# Antibody edits against a single-stranded DNA-binding protein

The target is a plasmid-derived single-stranded DNA-binding protein from Alphaproteobacteria.

Target sequence (residues unprefixed): MRSVNRHTLLGHVGNIIPFENVLKVNIATNREWQADGERKSATDWVQVTILDKKQAEWIEEHVGQGDLVYVESRISNSSYERDGERVYATDVIAQLFNLVSKKVA

Starting Fv (heavy chain H:, light chain L:, each numbered sequentially): VH: QVQLVQSGAEVKKPGASVKVSCKASGYTEDLAVDHWVRQAPGQGLEWMGRILLEDGWTKYAPRLQDRVTMTRDTSTSTVYMELSSLRSEDTAVYYCARSLISANEGMGYWGQGTTVTVSS VL: DVVMTQSPLSLPVTLGQPASISCKSSQSYKEKFSKYLFNWFQQRPGQSPRRLIYEASKRSSGVPDRFSGSGSGTDFTLKISRVEAEDVGVYYCMQTLGSLSTFGQGTRLEIK

Co-folded model of the target and the binder:
């Protein structure tokens, strides 16, 4: 193995957005810290792209908003033209997507 | 600017096969889906199927799945659609259309169309 | 088997007047997802189709603001606020469900 390109997260599912059998899954992660004796928190959102057809179908069927998931992914950049201008995007592409627990109703 | 250029018109006899190519000029992106859509004379658009360019995964319209094959050649930035066991009702203009996944642009780019005529 | 039903199939319009095209899907995807899967296309005479509207209501690059889309669930609408001569052509809705894409029958827009 000559290089490593690996992003990992454990977080709660927000929206699941289908696009031509590709899924885009928004995942929330929380971080906490202390400032001036107070507990502070923030939520970071990461959109993960699911290209694998079996994984996308499984996620559509079994995964819902609020579920806890573990994801391993690769990060890549892409670009395209829109209105004569070059637009750059960062894609977080899933390689492993595991359902850890269902949201408690 | 992405342009899709398709192969030229074809005349075929019933029972033959046809293979239409679609080449992207400029850049080729791994996060793209290529669709094939046909239009018989005076008729509407009929979706035939699609191929995910990253891994070559295909999904075909159920009516055509026994006769259609889609492949890609990443080294030449070209996608192919082959339709076998041709019938007169397969006479149509065949379009390729491309979706860019990163841009959320579904079928945002279309080829010029390829006329396939099936006649005895 | 998804069927996309457009109405009207023929739409004669006076220049400068509004036009409206309806599209109904025979199947519903979950309501919050349905709009992401829905598109409108325009085909001018002798040309390839072009995408006008994606995600039910978002205009593609270069599409004039007189075109607007709306809808959710199974019912979607394309409106042209003021029809111009260049709008002549056939309009198609399309939806993708279960990895299969389906076009409506088309609506032919003509100037009376």
């Amino acid at each position: 193995m000559r290089s490593v390109n690996r992003h990992t997260l454990l977080g709660h599912v927000g929206n699941i957005i289908p696009f031509e059998n590709v899924l885009k899954v928004n995942i929330a992660t929380n971080r906490e810290w202390q400032a001036d004796g107070e507990r502070k928190s923030a939520t970071d959102w990461v959109q993960v792209t699911i290209l694998d057809k079996k994984q996308a179908e499984w996620i559509e069927e079994h995964v819902g908003q609020g579920d806890l998931v573990y994801v391993e992914s690769r990060i890549s950049n892409s670009s395209y033209e829109r209105d004569g201008e070059r637009v750059y995007a960062t894609d977080v592409i899933a390689q492993l997507f595991n359902l850890v627990s269902k949201k408690v109703a | 600017q992405v342009q899709l250029v398709q192969s030229g018109a074809e005349v075929k006899k019933p029972g033959a096969s046809v293979k239409v190519s679609c080449k992207a000029s400029g850049y080729t992106e791994d996060l793209a889906v290529d669709h094939w859509v046909r239009q018989a004379p005076g008729q509407g658009l009929e979706w035939m199927g699609r191929i995910l360019l990253e891994d070559g995964w295909t999904k075909y319209a159920p009516r055509l799945q026994d006769r259609v094959t889609m492949t890609r050649d990443t080294s030449t930035s070209t996608v192919y659609m082959e339709l076998s066991s041709l019938r007169s009702e397969d006479t149509a203009v065949y379009y390729c259309a491309r979706s860019l996944i990163s841009a959320n642009e579904g079928m945002g780019y279309w080829g010029q169309g390829t006329t396939v005529t099936v006649s005895s | 088997d998804v069927v996309m039903t457009q109405s009207p199939l023929s739409l004669p319009v006076t220049l400068g007047q509004p036009a409206s095209i309806s599209c109904k899907s025979s199947q519903s995807y979950k309501e919050k997802f349905s709009k992401y899967l829905f598109n409108w296309f325009q085909q001018r005479p002798g040309q390839s189709p072009r995408r006008l509207i994606y995600e039910a209501s978002k205009r593609s690059s270069g599409v004039p603001d007189r075109f607007s889309g709306s809808g959710s669930g199974t019912d979607f609408t394309l409106k042209i606020s003021r029809v111009e001569a260049e709008d002549v052509g056939v309009y198609y809705c399309m939806q993708t469900l279960g990895s299969l894409s389906t076009f409506g029958q088309g609506t032919r827009l003509e100037i009376k």

All structures and binding effects here are predicted by computation, not measured by experiment.

## CDR-H3 and the surrounding loops

What follows from H:Ser102 to Arg in CDR-H3, together with L:Leu37 to Phe in CDR-L1?

Result: The mutant scores below the starting design, which remains the incumbent, the best design so far. H:Ser102 hydrogen-bonds to the target's Ser78 and Asp91, while L:Leu37 rests against Pro18. Both replacements are bulkier and may crowd these sites, but the mutant cannot be placed reliably on the target, and neither edit can be singled out.

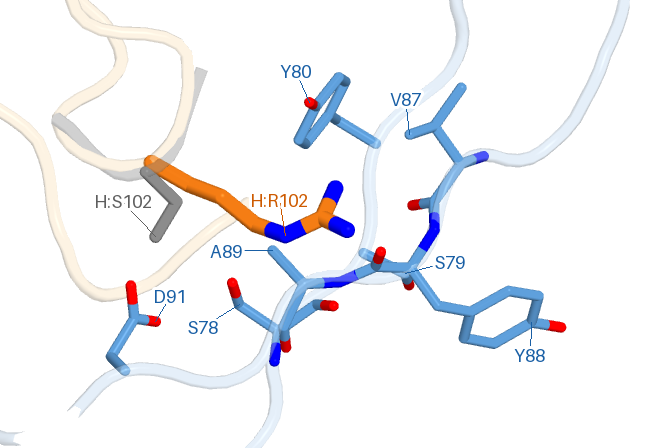
H:Ser102 to Arg laid onto the incumbent's pose, with the old side chain gray, the new one orange, and target residues including Ser78, Tyr80 and Asp91 blue. These views use one predicted model apiece and draw its polar contacts as dashes; a bond that most other predictions lack is treated as absent in the text.

How does H:Ser102 to Tyr fare alone?

Result: The modelled interface deteriorates. Tyrosine keeps a hydroxyl but carries it much farther from the backbone, probably too far to reproduce serine's bonds to Ser78 and Asp91. Its own contacts are uncertain, since no dependable binding arrangement emerges.

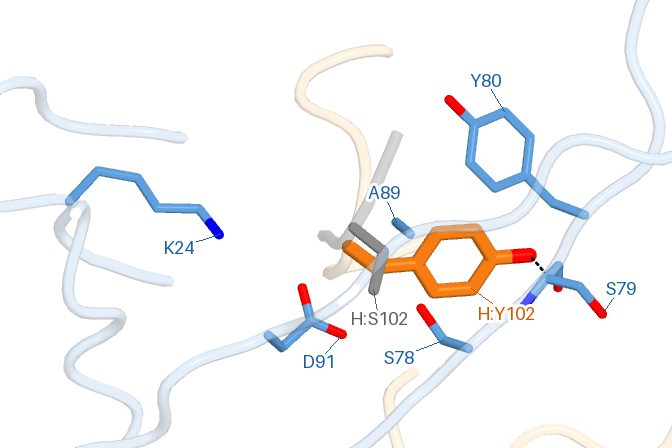
H:Ser102 to Tyr beside target Lys24, Ser78, Tyr80 and Asp91.

What does L:Lys32 to Trp do in CDR-L1?

Result: This mutant scores below the incumbent. The lysine has no consistent contact with the target, and the mutant's placement is unresolved, so contacts do not explain the decline.

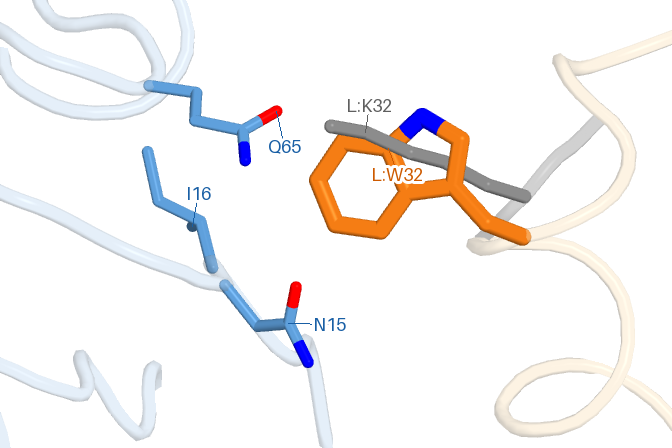
L:Lys32 to Trp laid onto the incumbent's pose, near target Asn15, Ile16 and Gln65.

What about H:Glu54 to Met in CDR-H2, paired with L:Tyr29 to Thr in CDR-L1?

Result: With this pair, the modelled interface deteriorates. H:Glu54 forms a salt bridge with Arg74, and L:Tyr29 hydrogen-bonds to Glu60 on a target helix. Methionine has no charge to offer, and threonine may be too short to reach. Either edit could be responsible, and the new geometry is too uncertain to interpret.

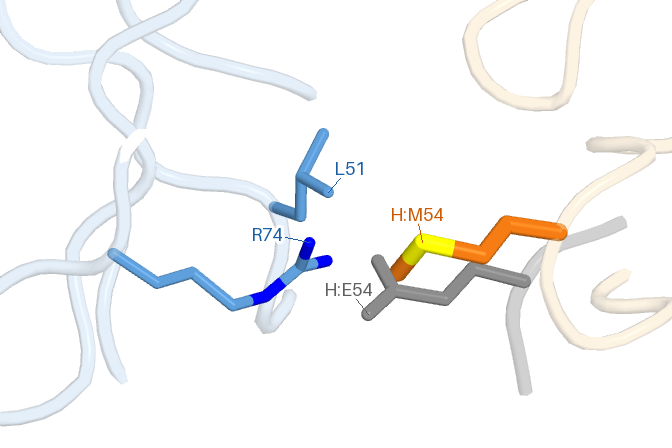
H:Glu54 to Met with target Leu51 and Arg74.

## CDR-H3 beside target Phe19

How does the design respond to H:Gly106 to Pro in CDR-H3?

Result: The modelled interface improves greatly, and the mutant becomes the incumbent. Glycine only grazes Phe19 and Glu20, whereas proline lays its nonpolar ring against Phe19. The backbone of H:Ala103 also gains a hydrogen bond to Arg82. Proline plausibly helps both by covering aromatic surface and by restricting the loop to a shape that suits the target.

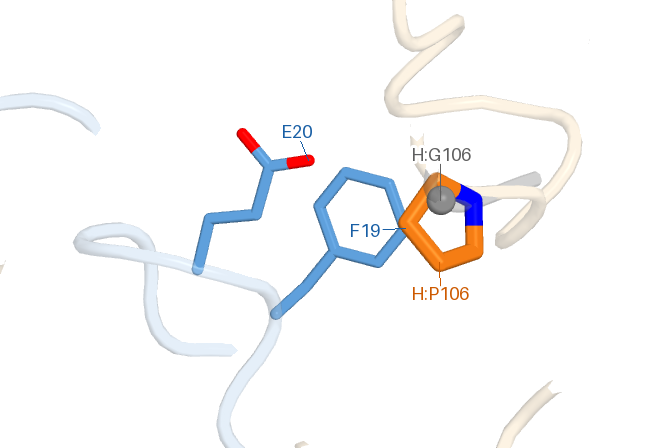
H:Gly106 to Pro beside target Phe19 and Glu20.

What happens with H:Ile101 to Gln in CDR-H3 and L:Leu37 to Arg in CDR-L1?

Result: The mutant scores far below the incumbent. H:Gln101 keeps the backbone hydrogen bond to Lys24 but trades isoleucine's packing against Phe19 and Val22 for a hydrogen bond to the Asn21 backbone. L:Arg37 likewise bonds to the backbone of Pro18 instead of packing against it.

Elsewhere, H:Asn104 gains contact with Phe19 and L:Tyr29 with Pro18, but H:Ser99 leaves Phe19, and the bonds from H:Ser102 to Asp91 and H:Ala103 to Arg82 disappear. Polar contacts seem a poor substitute for nonpolar packing here, though each edit's share is unknown.

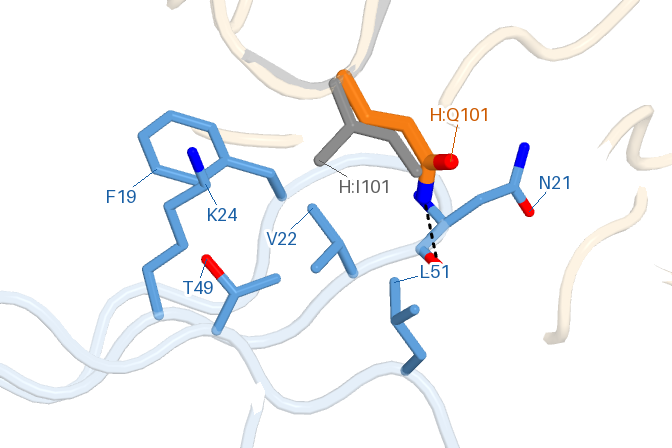
H:Ile101 to Gln among target Phe19, Asn21, Val22 and Lys24.

Where do H:Ser99 to Leu and H:Pro106 to Lys, both in CDR-H3, leave the design?

Result: The modelled interface deteriorates sharply. In the incumbent, both residues lie against Phe19, and H:Ser99 also hydrogen-bonds to Glu20. Leucine removes the hydroxyl, while lysine replaces a rigid ring with a flexible, charged chain. Either could disturb this patch, but the mutant has no trustworthy modelled position to show how.

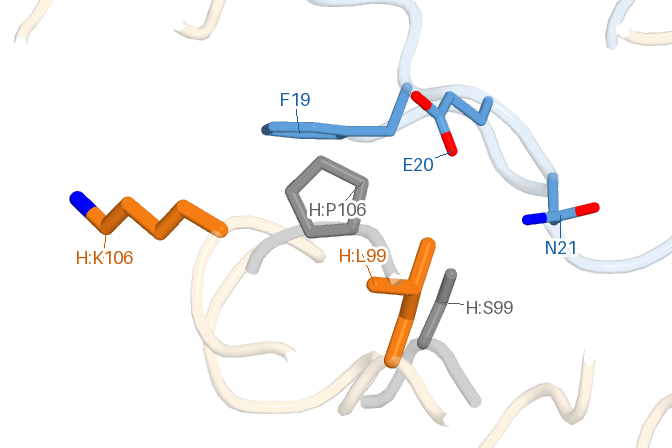
H:Ser99 to Leu and H:Pro106 to Lys near target Phe19, Glu20 and Asn21.

## CDR-H1, CDR-H2 and CDR-L1

What comes of combining H:Val33 to Ile in CDR-H1 with H:Trp57 to Asp in CDR-H2?

Result: The combination scores above the incumbent, and both edits are carried forward. Isoleucine, one carbon larger, packs against Glu20, which valine hardly reaches. H:Asp57 replaces tryptophan's packing against Lys53 with a salt bridge. Closer fit and complementary charge may each contribute, but their effects are not separated.

H:Asn104 also gains contact with Phe19. Meanwhile, H:Glu29 stops packing against Ser78, and H:Arg50 loses its packing against Asn21 and now sits near Lys53, another positive charge.

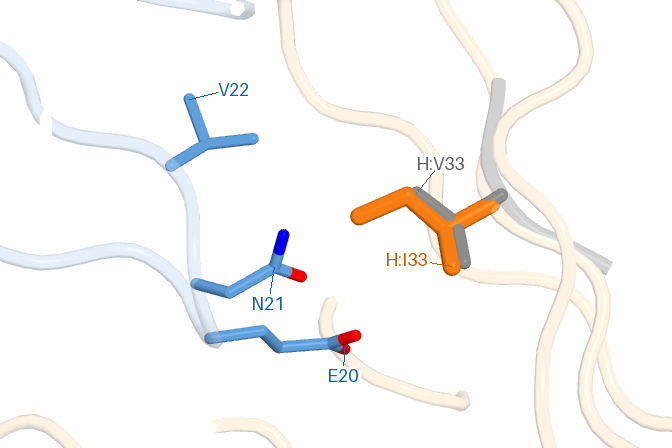
H:Val33 to Ile beside target Glu20, Asn21 and Val22.

What is the effect of H:Glu54 to Tyr in CDR-H2?

Result: The mutant scores about level with the incumbent, which stays. Tyrosine preserves glutamate's packing against Leu51 but gives up the Arg74 salt bridge. H:Ala103 also loses its bond to Arg82, and H:Asn104 its contact with Phe19. The salt bridge appears dispensable, at least when an aromatic ring covers Leu51.

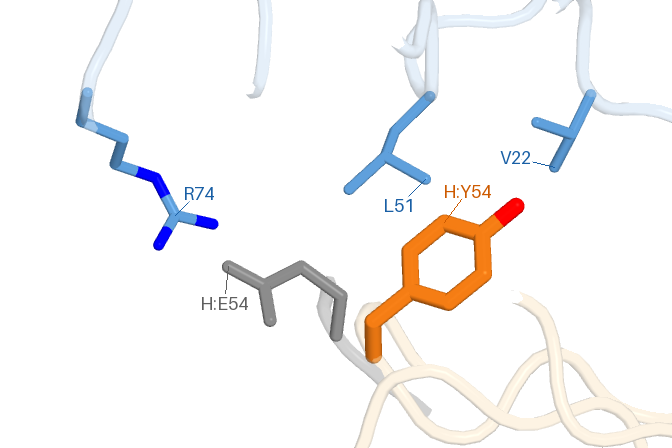
H:Glu54 to Tyr with target Val22, Leu51 and Arg74.

How does H:Ile33 to Trp compare in CDR-H1?

Result: It scores far below the incumbent. Tryptophan touches Asn21 as well as Glu20, and packing appears between H:Glu29 and Ser78, H:Leu100 and Tyr80, and H:Asn104 and Lys24. However, H:Ile101 loses Val22, H:Glu54 loses Leu51, and H:Arg50 no longer hydrogen-bonds to Asn21. The large ring probably makes room for itself by shifting its neighbours off useful contacts.

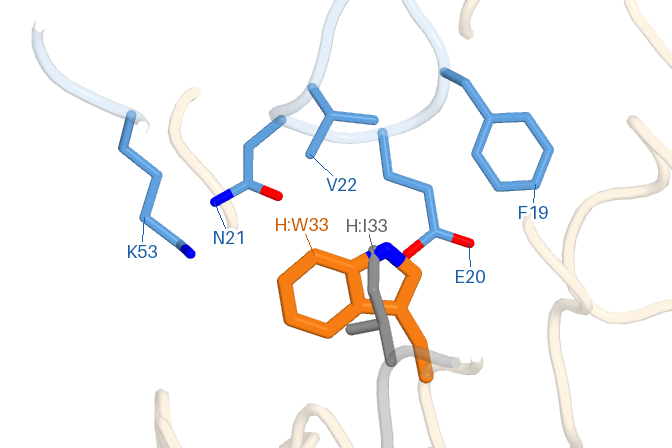
H:Ile33 to Trp among target Phe19, Glu20, Asn21 and Val22.

What does L:Tyr36 to Ile change in CDR-L1?

Result: The modelled interface deteriorates. Both side chains lie against Ile17 and Pro18, although L:Leu37 loses contact with Glu20 and H:Leu100 gains contact with Tyr80. A flat ring may cover this surface better than a branched chain, but the contacts alone give no clear explanation.

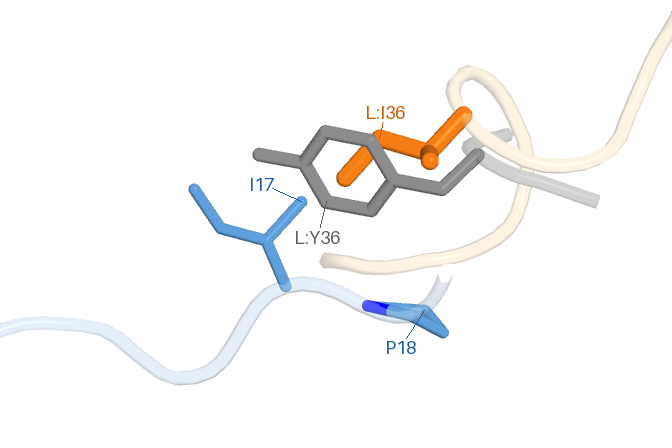
L:Tyr36 to Ile beside target Ile17 and Pro18.

And H:Thr58 to Val in CDR-H2?

Result: The modelled interface is essentially unchanged, and the incumbent keeps threonine. These similarly shaped residues both merely brush Lys53, suggesting that the hydroxyl contributes little to the interface.

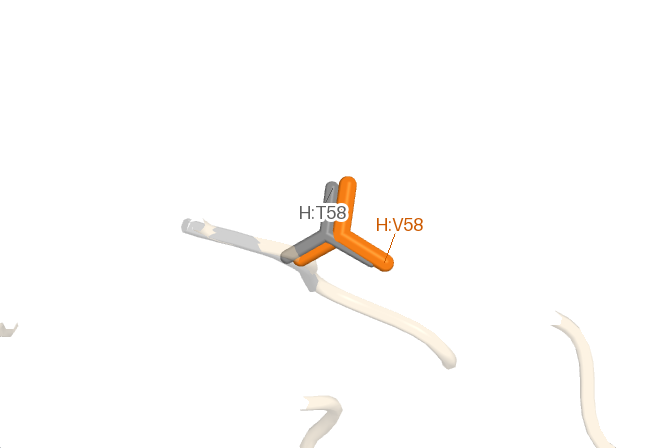
H:Thr58 to Val, with no target residue close enough to be drawn.

## CDR-H3 and CDR-H1 along the target's strands

What happens when the edit is H:Ile101 to Met in CDR-H3?

Result: The modelled interface deteriorates severely. Methionine retains the packing against Phe19 and Val22 and the backbone bond to Lys24, and it also reaches Leu51. Backbone hydrogen bonds form from H:Val2 and H:Gly26 to Glu81 and from H:Thr28 to Ser79, while H:Ala103 loses Arg82 and H:Asn104 loses Phe19.

These exchanges do not readily explain so large a drop. Methionine and the earlier glutamine are both longer and more flexible than isoleucine, so the site may depend on its compact, branched shape.

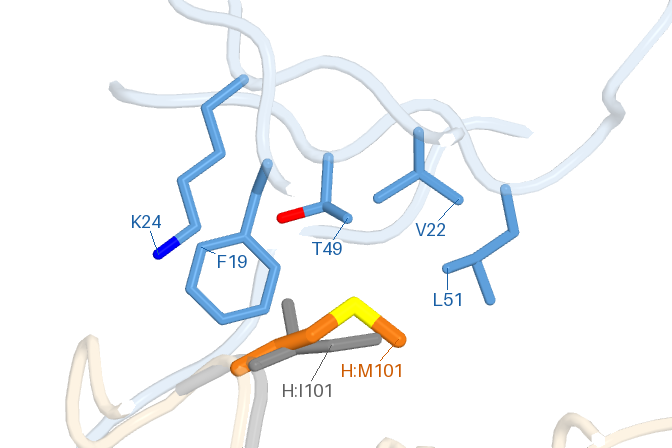
H:Ile101 to Met among target Phe19, Val22, Lys24 and Leu51.

How does H:Glu29 to Gly play out in CDR-H1?

Result: The mutant scores above the incumbent and replaces it. Glutamate's backbone hydrogen-bonds to Ser78 and to the backbone of Ser79, whereas glycine only skims Ser78. Its neighbours take over: H:Gly26 and H:Thr28 bond backbone to backbone with Glu81 and Ser79, respectively, and H:Tyr27 settles against Ser78. Glycine's flexibility may let the loop align with this strand, apparently outweighing the lost bonds from H:Arg50 to Asn21 and H:Ala103 to Arg82.

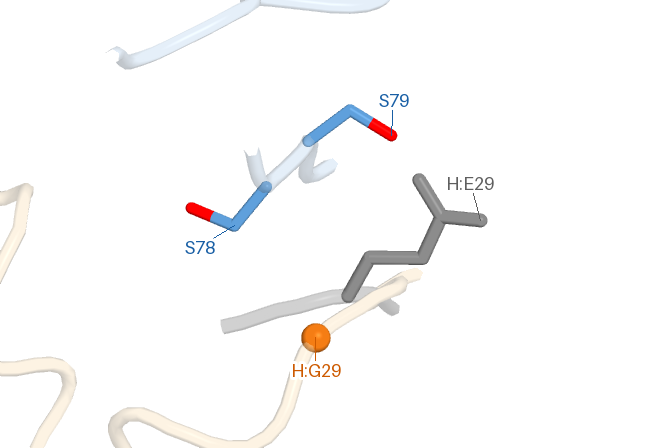
H:Glu29 to Gly beside target Ser78 and Ser79.

What does H:Thr28 to Asn do at the adjacent position?

Result: The two designs score about the same, so the incumbent stands. Either residue bonds to Ser79 backbone to backbone, which probably explains why this side-chain swap matters little.

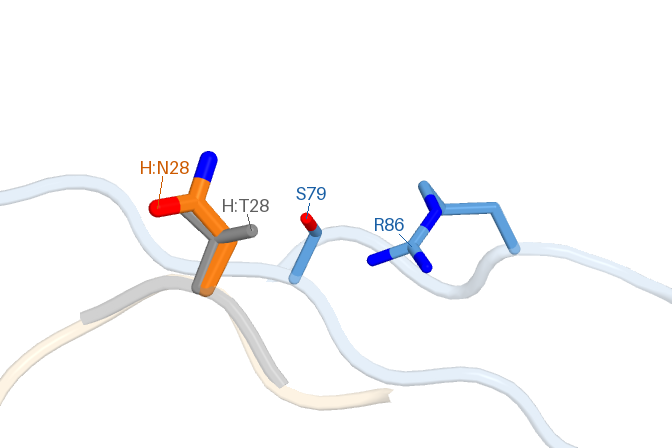
H:Thr28 to Asn near target Ser79 and Arg86.

How does H:Ile33 to His fare in CDR-H1?

Result: The modelled interface holds roughly steady, and isoleucine is retained. Histidine hydrogen-bonds to Glu20 where isoleucine packs against it, and H:Arg50 regains its bond to Asn21. Glutamate offers both a carbon stem and a polar tip, so a medium-sized side chain can apparently engage either to similar effect.

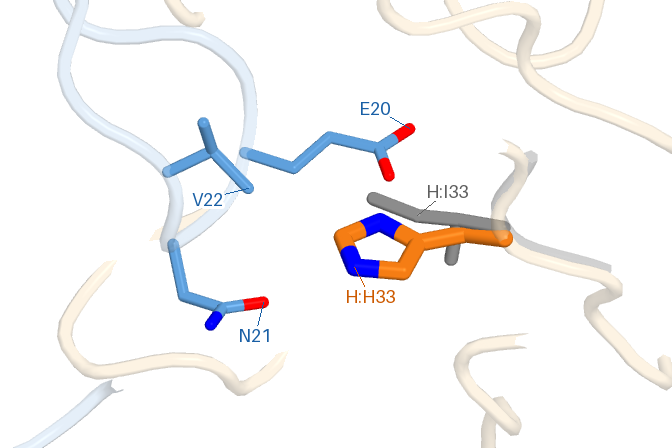
H:Ile33 to His beside target Glu20, Asn21 and Val22.

## The whole interface

The best design overall carries H:Glu29 to Gly, H:Val33 to Ile, H:Trp57 to Asp and H:Gly106 to Pro. It scores far above the start, and its interface is confidently predicted.

Final sequence: VH: QVQLVQSGAEVKKPGASVKVSCKASGYTGDLAIDHWVRQAPGQGLEWMGRILLEDGDTKYAPRLQDRVTMTRDTSTSTVYMELSSLRSEDTAVYYCARSLISANEPMGYWGQGTTVTVSS VL: DVVMTQSPLSLPVTLGQPASISCKSSQSYKEKFSKYLFNWFQQRPGQSPRRLIYEASKRSSGVPDRFSGSGSGTDFTLKISRVEAEDVGVYYCMQTLGSLSTFGQGTRLEIK

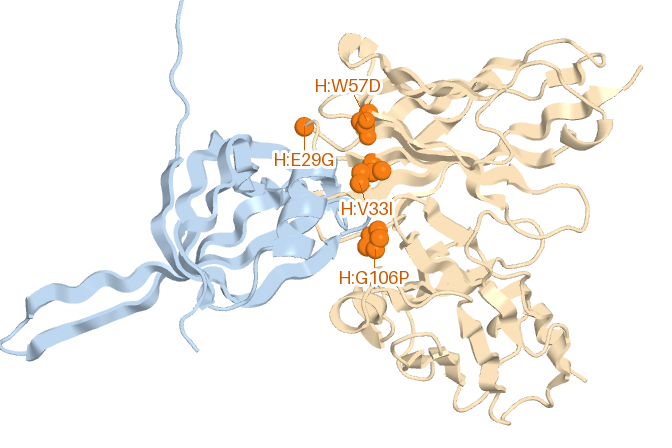
The final complex, with the target pale blue, the binder pale orange, and side chains that differ from the start as orange spheres.

What does this target want from a binder?

The predictions favor compact nonpolar packing around Phe19 and Val22, supplied by branched H:Ile101 and rigid H:Pro106. Nearby, aromatic L:Tyr36 and L:Phe33 join L:Leu37 in covering the stretch from Ile16 to Pro18. Glu20 takes hydrogen bonds from H:His35 and H:Ser99 and suits a medium-sized neighbour, H:Ile33 or H:His33.

Along the strand from Ser78 to Arg82, the favored arrangement has flexible H:Gly29, backbone pairing through H:Gly26 and H:Thr28, and small, polar H:Ser102. Acidic H:Glu54, H:Asp57 and H:Glu105 meet Arg74, Lys53 and Arg82, respectively, though the evidence for these charges is limited: tyrosine can replace the first, the second arrives with another edit, and the third is never varied.

The predictions argue against tryptophan in place of H:Ile33 or L:Lys32, bulk in place of H:Ser102, long flexible chains in place of H:Ile101, and isoleucine in place of L:Tyr36. Side chains that fit their sites are favored over those that simply reach more of the target.